Biochemist: The target is an FCD domain-containing protein from Sphingomonadales: MASLATELPRQIQRVQEEVIPLYESLRGMPNVMVEPTIAMMKHACNEAIKAAASGDVIAMMRWHEELKGIEA

The starting nanobody, numbered sequentially like the target, is: QVQLVESGGGSAQPGGSLRLSCAVSGSNFSILIMGWFRQAPGKQRELVARIYRVGNITNYADSVKGRFTISRDNGWNTVYLQSNSLKPEDSAVYYCNVITYDLDEREIYEYWGQGTQVTVSS

Here is the predicted structure of the unmutated complex.
């Protein structure tokens, strides 16, 4: 069983390094507008980082759930 | 390999409704984006609605906002377009469009349905 202290950074890294770049690669396709989706993912990562830095366990649990729902 | 099967087109009277469906089949892929485009005679193909898997974010052409709703099943195997308050100017061939991520090849692919006719009588 992985702890929130371990799993939250792992999910942040996954979204930043795997999912966001995949959506960025779609920018060249005609009639595809990915910027709202990319902005949402970046916002979730930023909020998770802030929660972890502040030790706000409730916010950490919330943003962990949000990030887990972000899959490629 | 991904296959698309469209259904739900046909005729309607002004003010009526139709529900379009596009079933997506195949193996070893992830859906990134699904949507609907349309093309009326003498016009260019235009975006109608699109739904993004990440965030479940939707986007609509201005001409259909408030009347059309894009949705999908829980498994992301079927995309729907609920088309309400239909107008004669909605008459067109509607095309399902799907963008996938192939899990084996790690490549992005775009697929189009064959089109389904929607005709709204005047």
């Amino acid at each position: 069983m992985a702890s929130l202290a371990t799993e939250l950074p792992r999910q942040i890294q996954r979204v930043q390094e795997e999912v966001i770049p995949l959506y960025e690669s779609l920018r060249g396709m005609p009639n595809v507008m990915v910027e709202p989706t990319i902005a949402m993912m970046k916002h979730a990562c930023n909020e998770a980082i802030k929660a972890a830095a502040s030790g706000d366990v409730i916010a950490m649990m919330r943003w962990h759930e949000e990030l887990k729902g972000i899959e490629a | 390999q991904v296959q698309l099967v469209e259904s739900g087109g046909g005729s309607a009277q002004p003010g009526g409704s139709l529900r379009l469906s596009c079933a997506v089949s195949g193996s070893n892929f992830s859906i990134l984006i699904m949507g609907w485009f349309r093309q009326a005679p003498g016009k260019q193909r235009e975006l109608v609605a699109r739904i993004y898997r990440v965030g479940n974010i939707t986007n609509y052409a201005d001409s259909v906002k408030g009347r059309f709703t894009i949705s999908r099943d829980n498994g992301w195997n079927t995309v729907y377009l609920q088309s309400n308050s239909l107008k004669p100017e909605d008459s067109a061939v509607y095309y399902c469009n799907v963008i996938t991520y192939d899990l084996d090849e790690r490549e992005i692919y775009e697929y189009w349905g064959q089109g389904t006719q929607v005709t709204v009588s005047s």

Structural biologist: Every structure and outcome here is a computed prediction, not an assay result.

Biochemist: The first step is R50H, in the binder's CDR2, where arginine hydrogen-bonds to the backbone of target N31. What is the predicted effect on binding?

Structural biologist: Improvement, and a large one. Histidine keeps that bond and also meets target V32, while binder I33, L47 and I57 gain contacts. The compact ring probably lets this target loop settle closer. This becomes the incumbent, the design to beat.

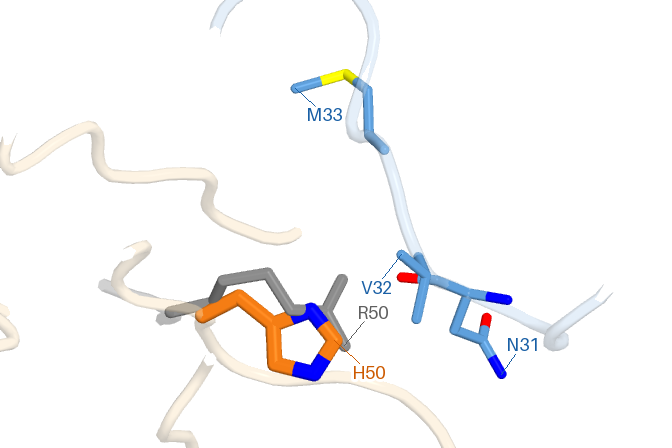
R50H beside target N31, V32 and M33, with the old side chain gray, the new orange and the target blue. Each close-up shows one of several predicted models, with close polar atoms joined by dashes; the text counts only contacts that most of the models share.

Biochemist: In CDR3, L103 grazes target A72 and R106 has no steady partner. Would L103R/R106K strengthen the modelled grip?

Structural biologist: No, it stays roughly where it was. R103 hydrogen-bonds to the backbone of target A72 without evident benefit, and K106 remains unengaged. The incumbent stands.

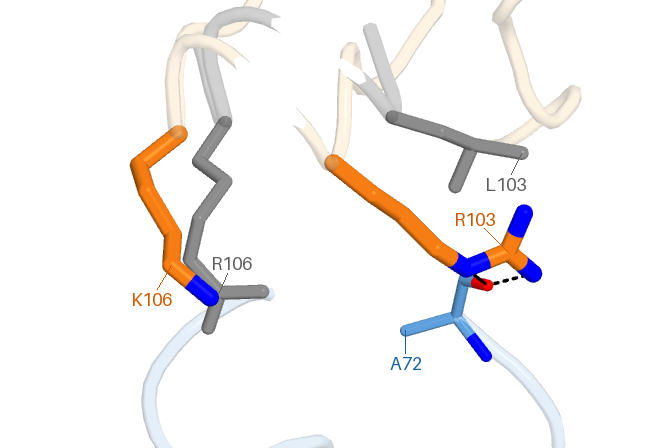
L103R/R106K with target A72.

Biochemist: H50 holds target N31 and V32, and CDR3's I108 rests on target L22 and L26. Is H50S/I108M predicted to bind more strongly?

Structural biologist: No, it appears weaker and is dropped. Methionine keeps both leucine contacts, but serine loses the loop, so its short reach is the likelier cause.

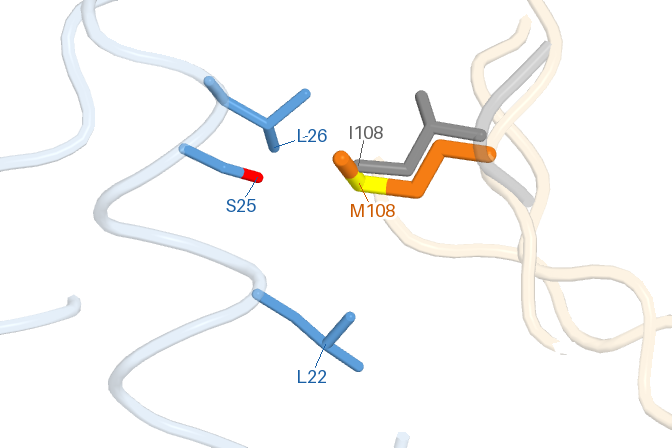
I108M beside target L22, S25 and L26.

Biochemist: CDR3's I99 touches target M29, and L103 skims A72. What is the forecast for I99M/L103A?

Structural biologist: Unchanged, so the incumbent stays. Methionine still meets target M29, suggesting another hydrophobic side chain can serve. A103 loses its marginal contact, and binder I33 leaves target V32.

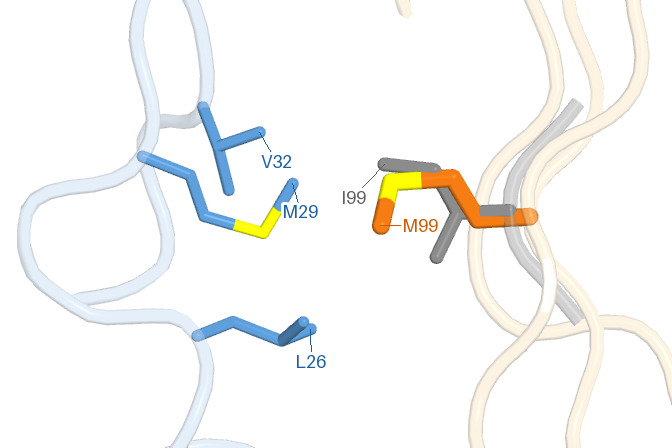
I99M beside target L26, M29 and V32.

Biochemist: CDR1's S30 hydrogen-bonds to the backbone of target A72, and CDR2's I57 covers target P36 and T37. Would S30G/I57S tighten the predicted hold?

Structural biologist: No, it weakens it greatly and is discarded. Both new residues only brush the target, and binder L32, Y52 and I108 each lose a contact. Stripping hydrophobic cover from the proline may be costly, though neither substitution is isolated.

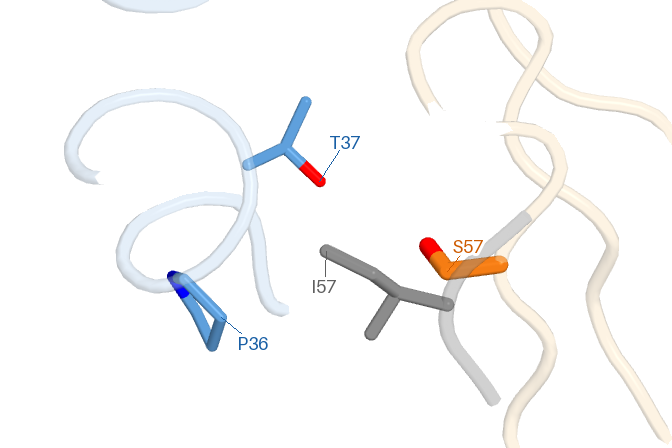
I57S beside target P36 and T37.

Biochemist: In CDR2, Y52 engages target M33 and V34, and V54 nestles among Y23, T37, M41 and I70. In CDR3, Y101 touches target L22, and E110 met M29 in the starting design. Is Y52Q/V54G/Y101G/E110M expected to bind better?

Structural biologist: No, far worse, and it is set aside. No reliable binding arrangement emerges. Removing two rings and a well-enclosed valine presumably sacrifices too much nonpolar surface.

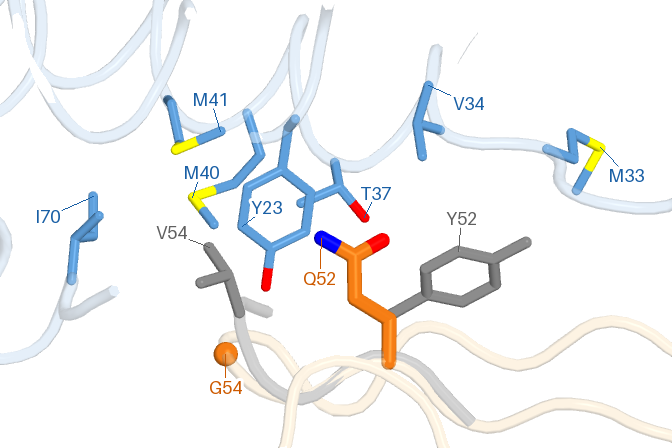
Y52Q/V54G laid onto the incumbent's pose, with target Y23, M33, V34, T37, M40, M41 and I70.

Biochemist: CDR1's L32, with I99, Y101 and I108, covers target L22, Y23, L26 and M29. What is predicted for L32R/I99A/Y101K/I108S?

Structural biologist: Decline, a steep one, so the incumbent stays. The binder cannot be placed with confidence. Charged or small side chains probably suit this greasy patch poorly.

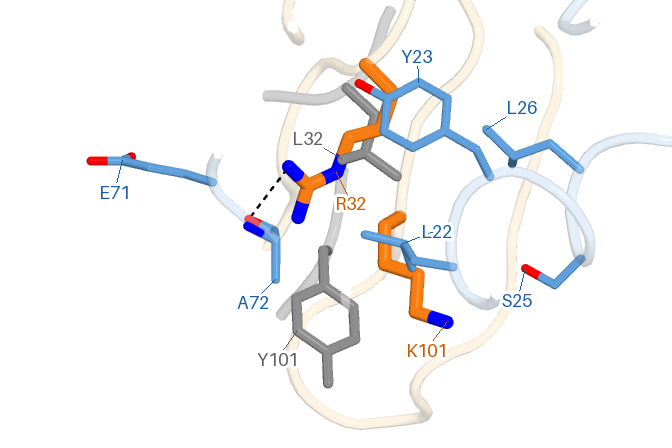
L32R/Y101K with target L22, Y23, S25, L26, E71 and A72.

Biochemist: S30 bonds to target A72 and L103 grazes it, while CDR2's N56 and CDR3's E105 lack steady partners. Would S30A/N56G/L103R/E105T strengthen the computed grip?

Structural biologist: Yes, it does, and this is the new incumbent. A30 rests against target A72, and binder I33 gains target L26. R103 only skims A72, and G56 and T105 stay unengaged. These modest changes leave the source of the gain unclear.

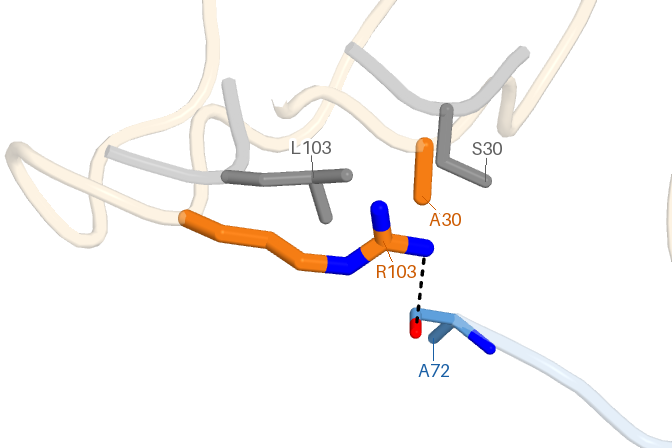
S30A/L103R beside target A72.

Biochemist: A30 and R103 now lie by target A72, I57 on P36 and T37, and I108 on L26. Is A30M/I57F/R103F/I108Q predicted to bind more strongly?

Structural biologist: No, much more weakly, and it is dropped. M30 adds target E71, F57 adds M40, and Q108 adds L22 and a hydrogen bond to S25. Yet F103 is unengaged, and binder H50 stops packing against target N31 and V32. The added bulk may lever the binder off that loop.

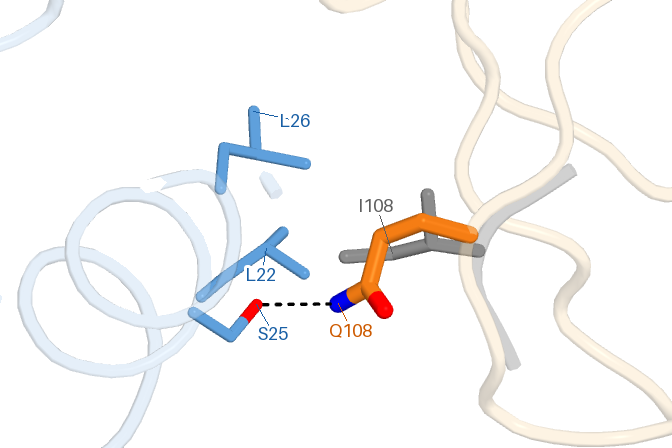
I108Q beside target L22, S25 and L26.

Biochemist: I57 sits on target P36 and T37, and R103 brushes A72. What verdict sums up the prediction for I57L/R103L?

Structural biologist: Decline, so the incumbent holds. L57 keeps both partners, and L103 loses only a faint contact. Isoleucine's branching might fit better, but the contacts don't explain the drop.

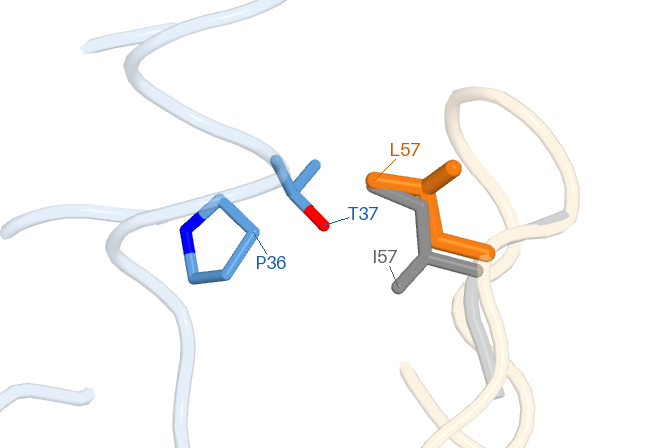
I57L beside target P36 and T37.

Biochemist: A30 touches target A72, Y52 holds M33 and V34, I57 covers P36 and T37, and I99 meets M29. Would A30M/Y52D/I57V/I99S improve the modelled grip?

Structural biologist: No, it weakens it severely and is discarded. No convincing complex forms. Aspartate and serine facing methionines are plausible liabilities, though the blame cannot be apportioned.

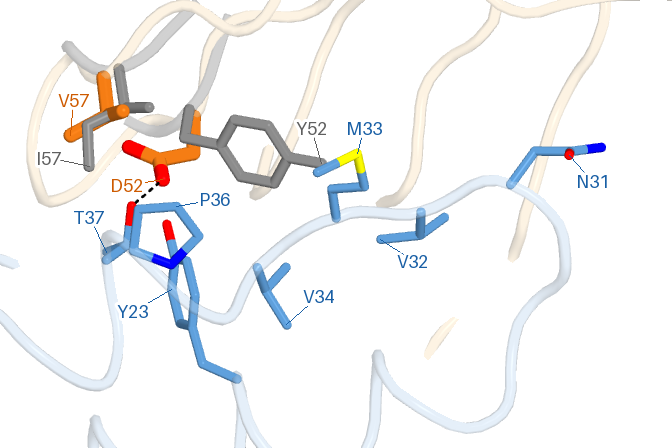
Y52D/I57V with target Y23, N31, V32, M33, V34, P36 and T37.

Biochemist: L32 lies against target Y23 and L26, its backbone bonding to Y23, and H50 holds target N31 and V32. Is L32P/H50G expected to bind more tightly?

Structural biologist: No, it appears far weaker and is not kept. Proline retains leucine's contacts, but G50 loses the loop, and binder L47 leaves target N31. As with serine, an emptied position 50 is suspect, though proline may also strain CDR1.

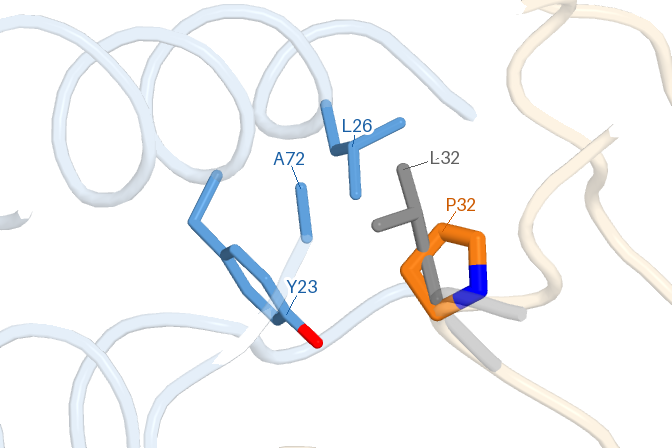
L32P beside target Y23, L26 and A72.

Biochemist: A30 rests on target A72, while CDR1's M34 has no steady target contact. What is the forecast for A30G/M34L?

Structural biologist: Improvement, making this the incumbent. Neither new residue engages the target, but binder Y52 gains target Y23, I99 gains L26, and Y101 bonds to the backbone of A72. The effect looks indirect, perhaps a resettling of CDR1. Since glycine is tolerated here, I57S looks more responsible for the S30G/I57S loss.

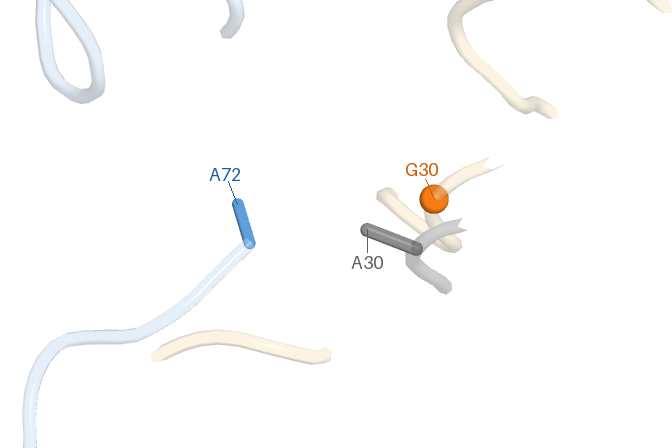
A30G beside target A72.

Biochemist: L32 contacts target L22, Y23 and L26, CDR2's G55 grazes M40, I57 covers P36 and T37, and Y101 engages L22 and A72. Would L32P/G55M/I57K/Y101F strengthen the predicted hold?

Structural biologist: No, it weakens it sharply, and the incumbent remains. P32 keeps its partners and M55 reaches target M40 and I70, but K57 trades P36 and T37 for M40. F101, lacking a hydroxyl, loses target A72, and binder Y52 and I99 shed contacts. The new packing apparently cannot repay those losses.

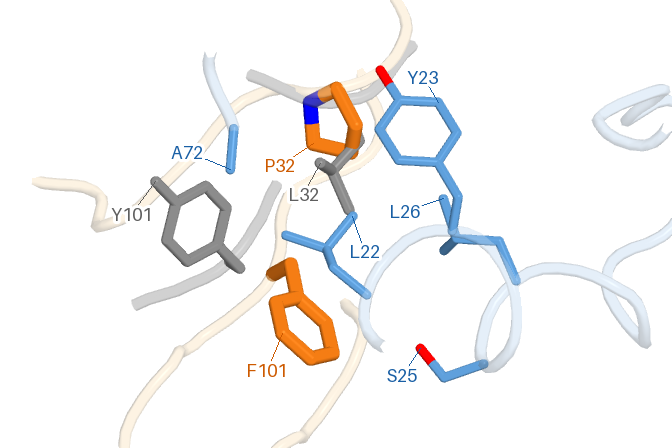
L32P/Y101F with target L22, Y23, S25, L26 and A72.

Biochemist: Y101 touches target L22 and A72 and bonds to the latter's backbone. Is Y101L alone predicted to bind more strongly?

Structural biologist: No, it appears weaker and is dropped. Leucine keeps target L22 but loses A72, and binder R106 loses a hydrogen bond to target E18, while Y52 and I99 each lose a contact. Tyrosine's length and hydroxyl probably tie the target's helix to its C-terminus.

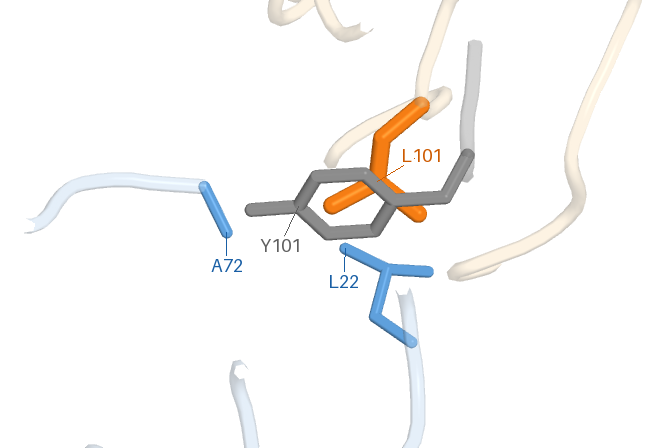
Y101L beside target L22 and A72.

Biochemist: L32 fits against target L22, Y23 and L26, with a backbone bond to Y23. What is predicted for L32Y?

Structural biologist: Decline, and a large one. No trustworthy pose remains, probably because the ring is too big for the space leucine fills. The incumbent stands.

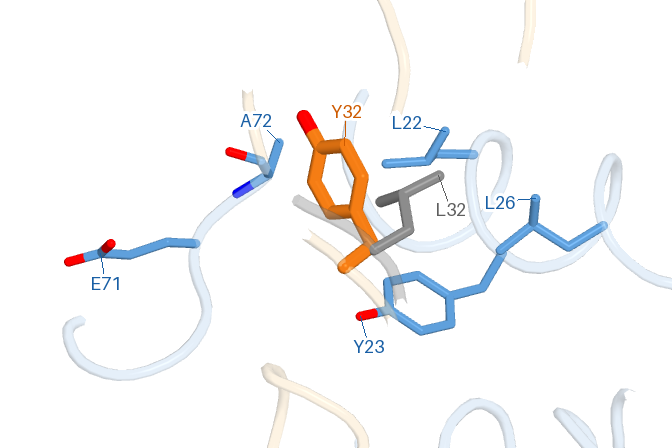
L32Y with target L22, Y23, L26, E71 and A72.

Biochemist: Which design comes out best?

Structural biologist: The one carrying S30G/M34L/R50H/N56G/L103R/E105T, predicted to bind far better than the start, with a confidently modelled interface: QVQLVESGGGSAQPGGSLRLSCAVSGSNFGILILGWFRQAPGKQRELVAHIYRVGGITNYADSVKGRFTISRDNGWNTVYLQSNSLKPEDSAVYYCNVITYDRDTREIYEYWGQGTQVTVSS

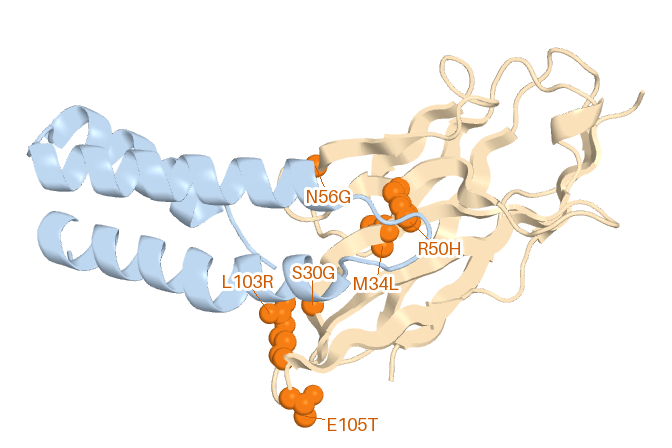
The whole final complex, target pale blue and binder pale orange, with side chains differing from the start as orange spheres.

Biochemist: So what does this target want from a binder?

Structural biologist: The predictions favor closely fitted hydrophobic side chains, edged with hydrogen bonds to the target's backbone. Binder L32, I33, I99 and I108 cover the patch formed by target L22, Y23, L26 and M29. V54 sits among target Y23, T37, M41 and I70, and I57 caps P36 and T37. H50 and Y52 hold the target loop around N31 to M33, aided by framework F37 and L47. Y101 links target L22 to A72, while binder R53, R103 and R106 meet target E71, A72 and E18 respectively.

Single substitutions give the firmest evidence, favoring histidine over arginine at binder position 50, leucine over tyrosine at 32, and tyrosine over leucine at 101. Combined ones suggest keeping 30 small and 57 isoleucine, and avoiding tiny residues at 50, charged or polar replacements on the hydrophobic patches, and bulk that adds contacts at the expense of the loop around target N31.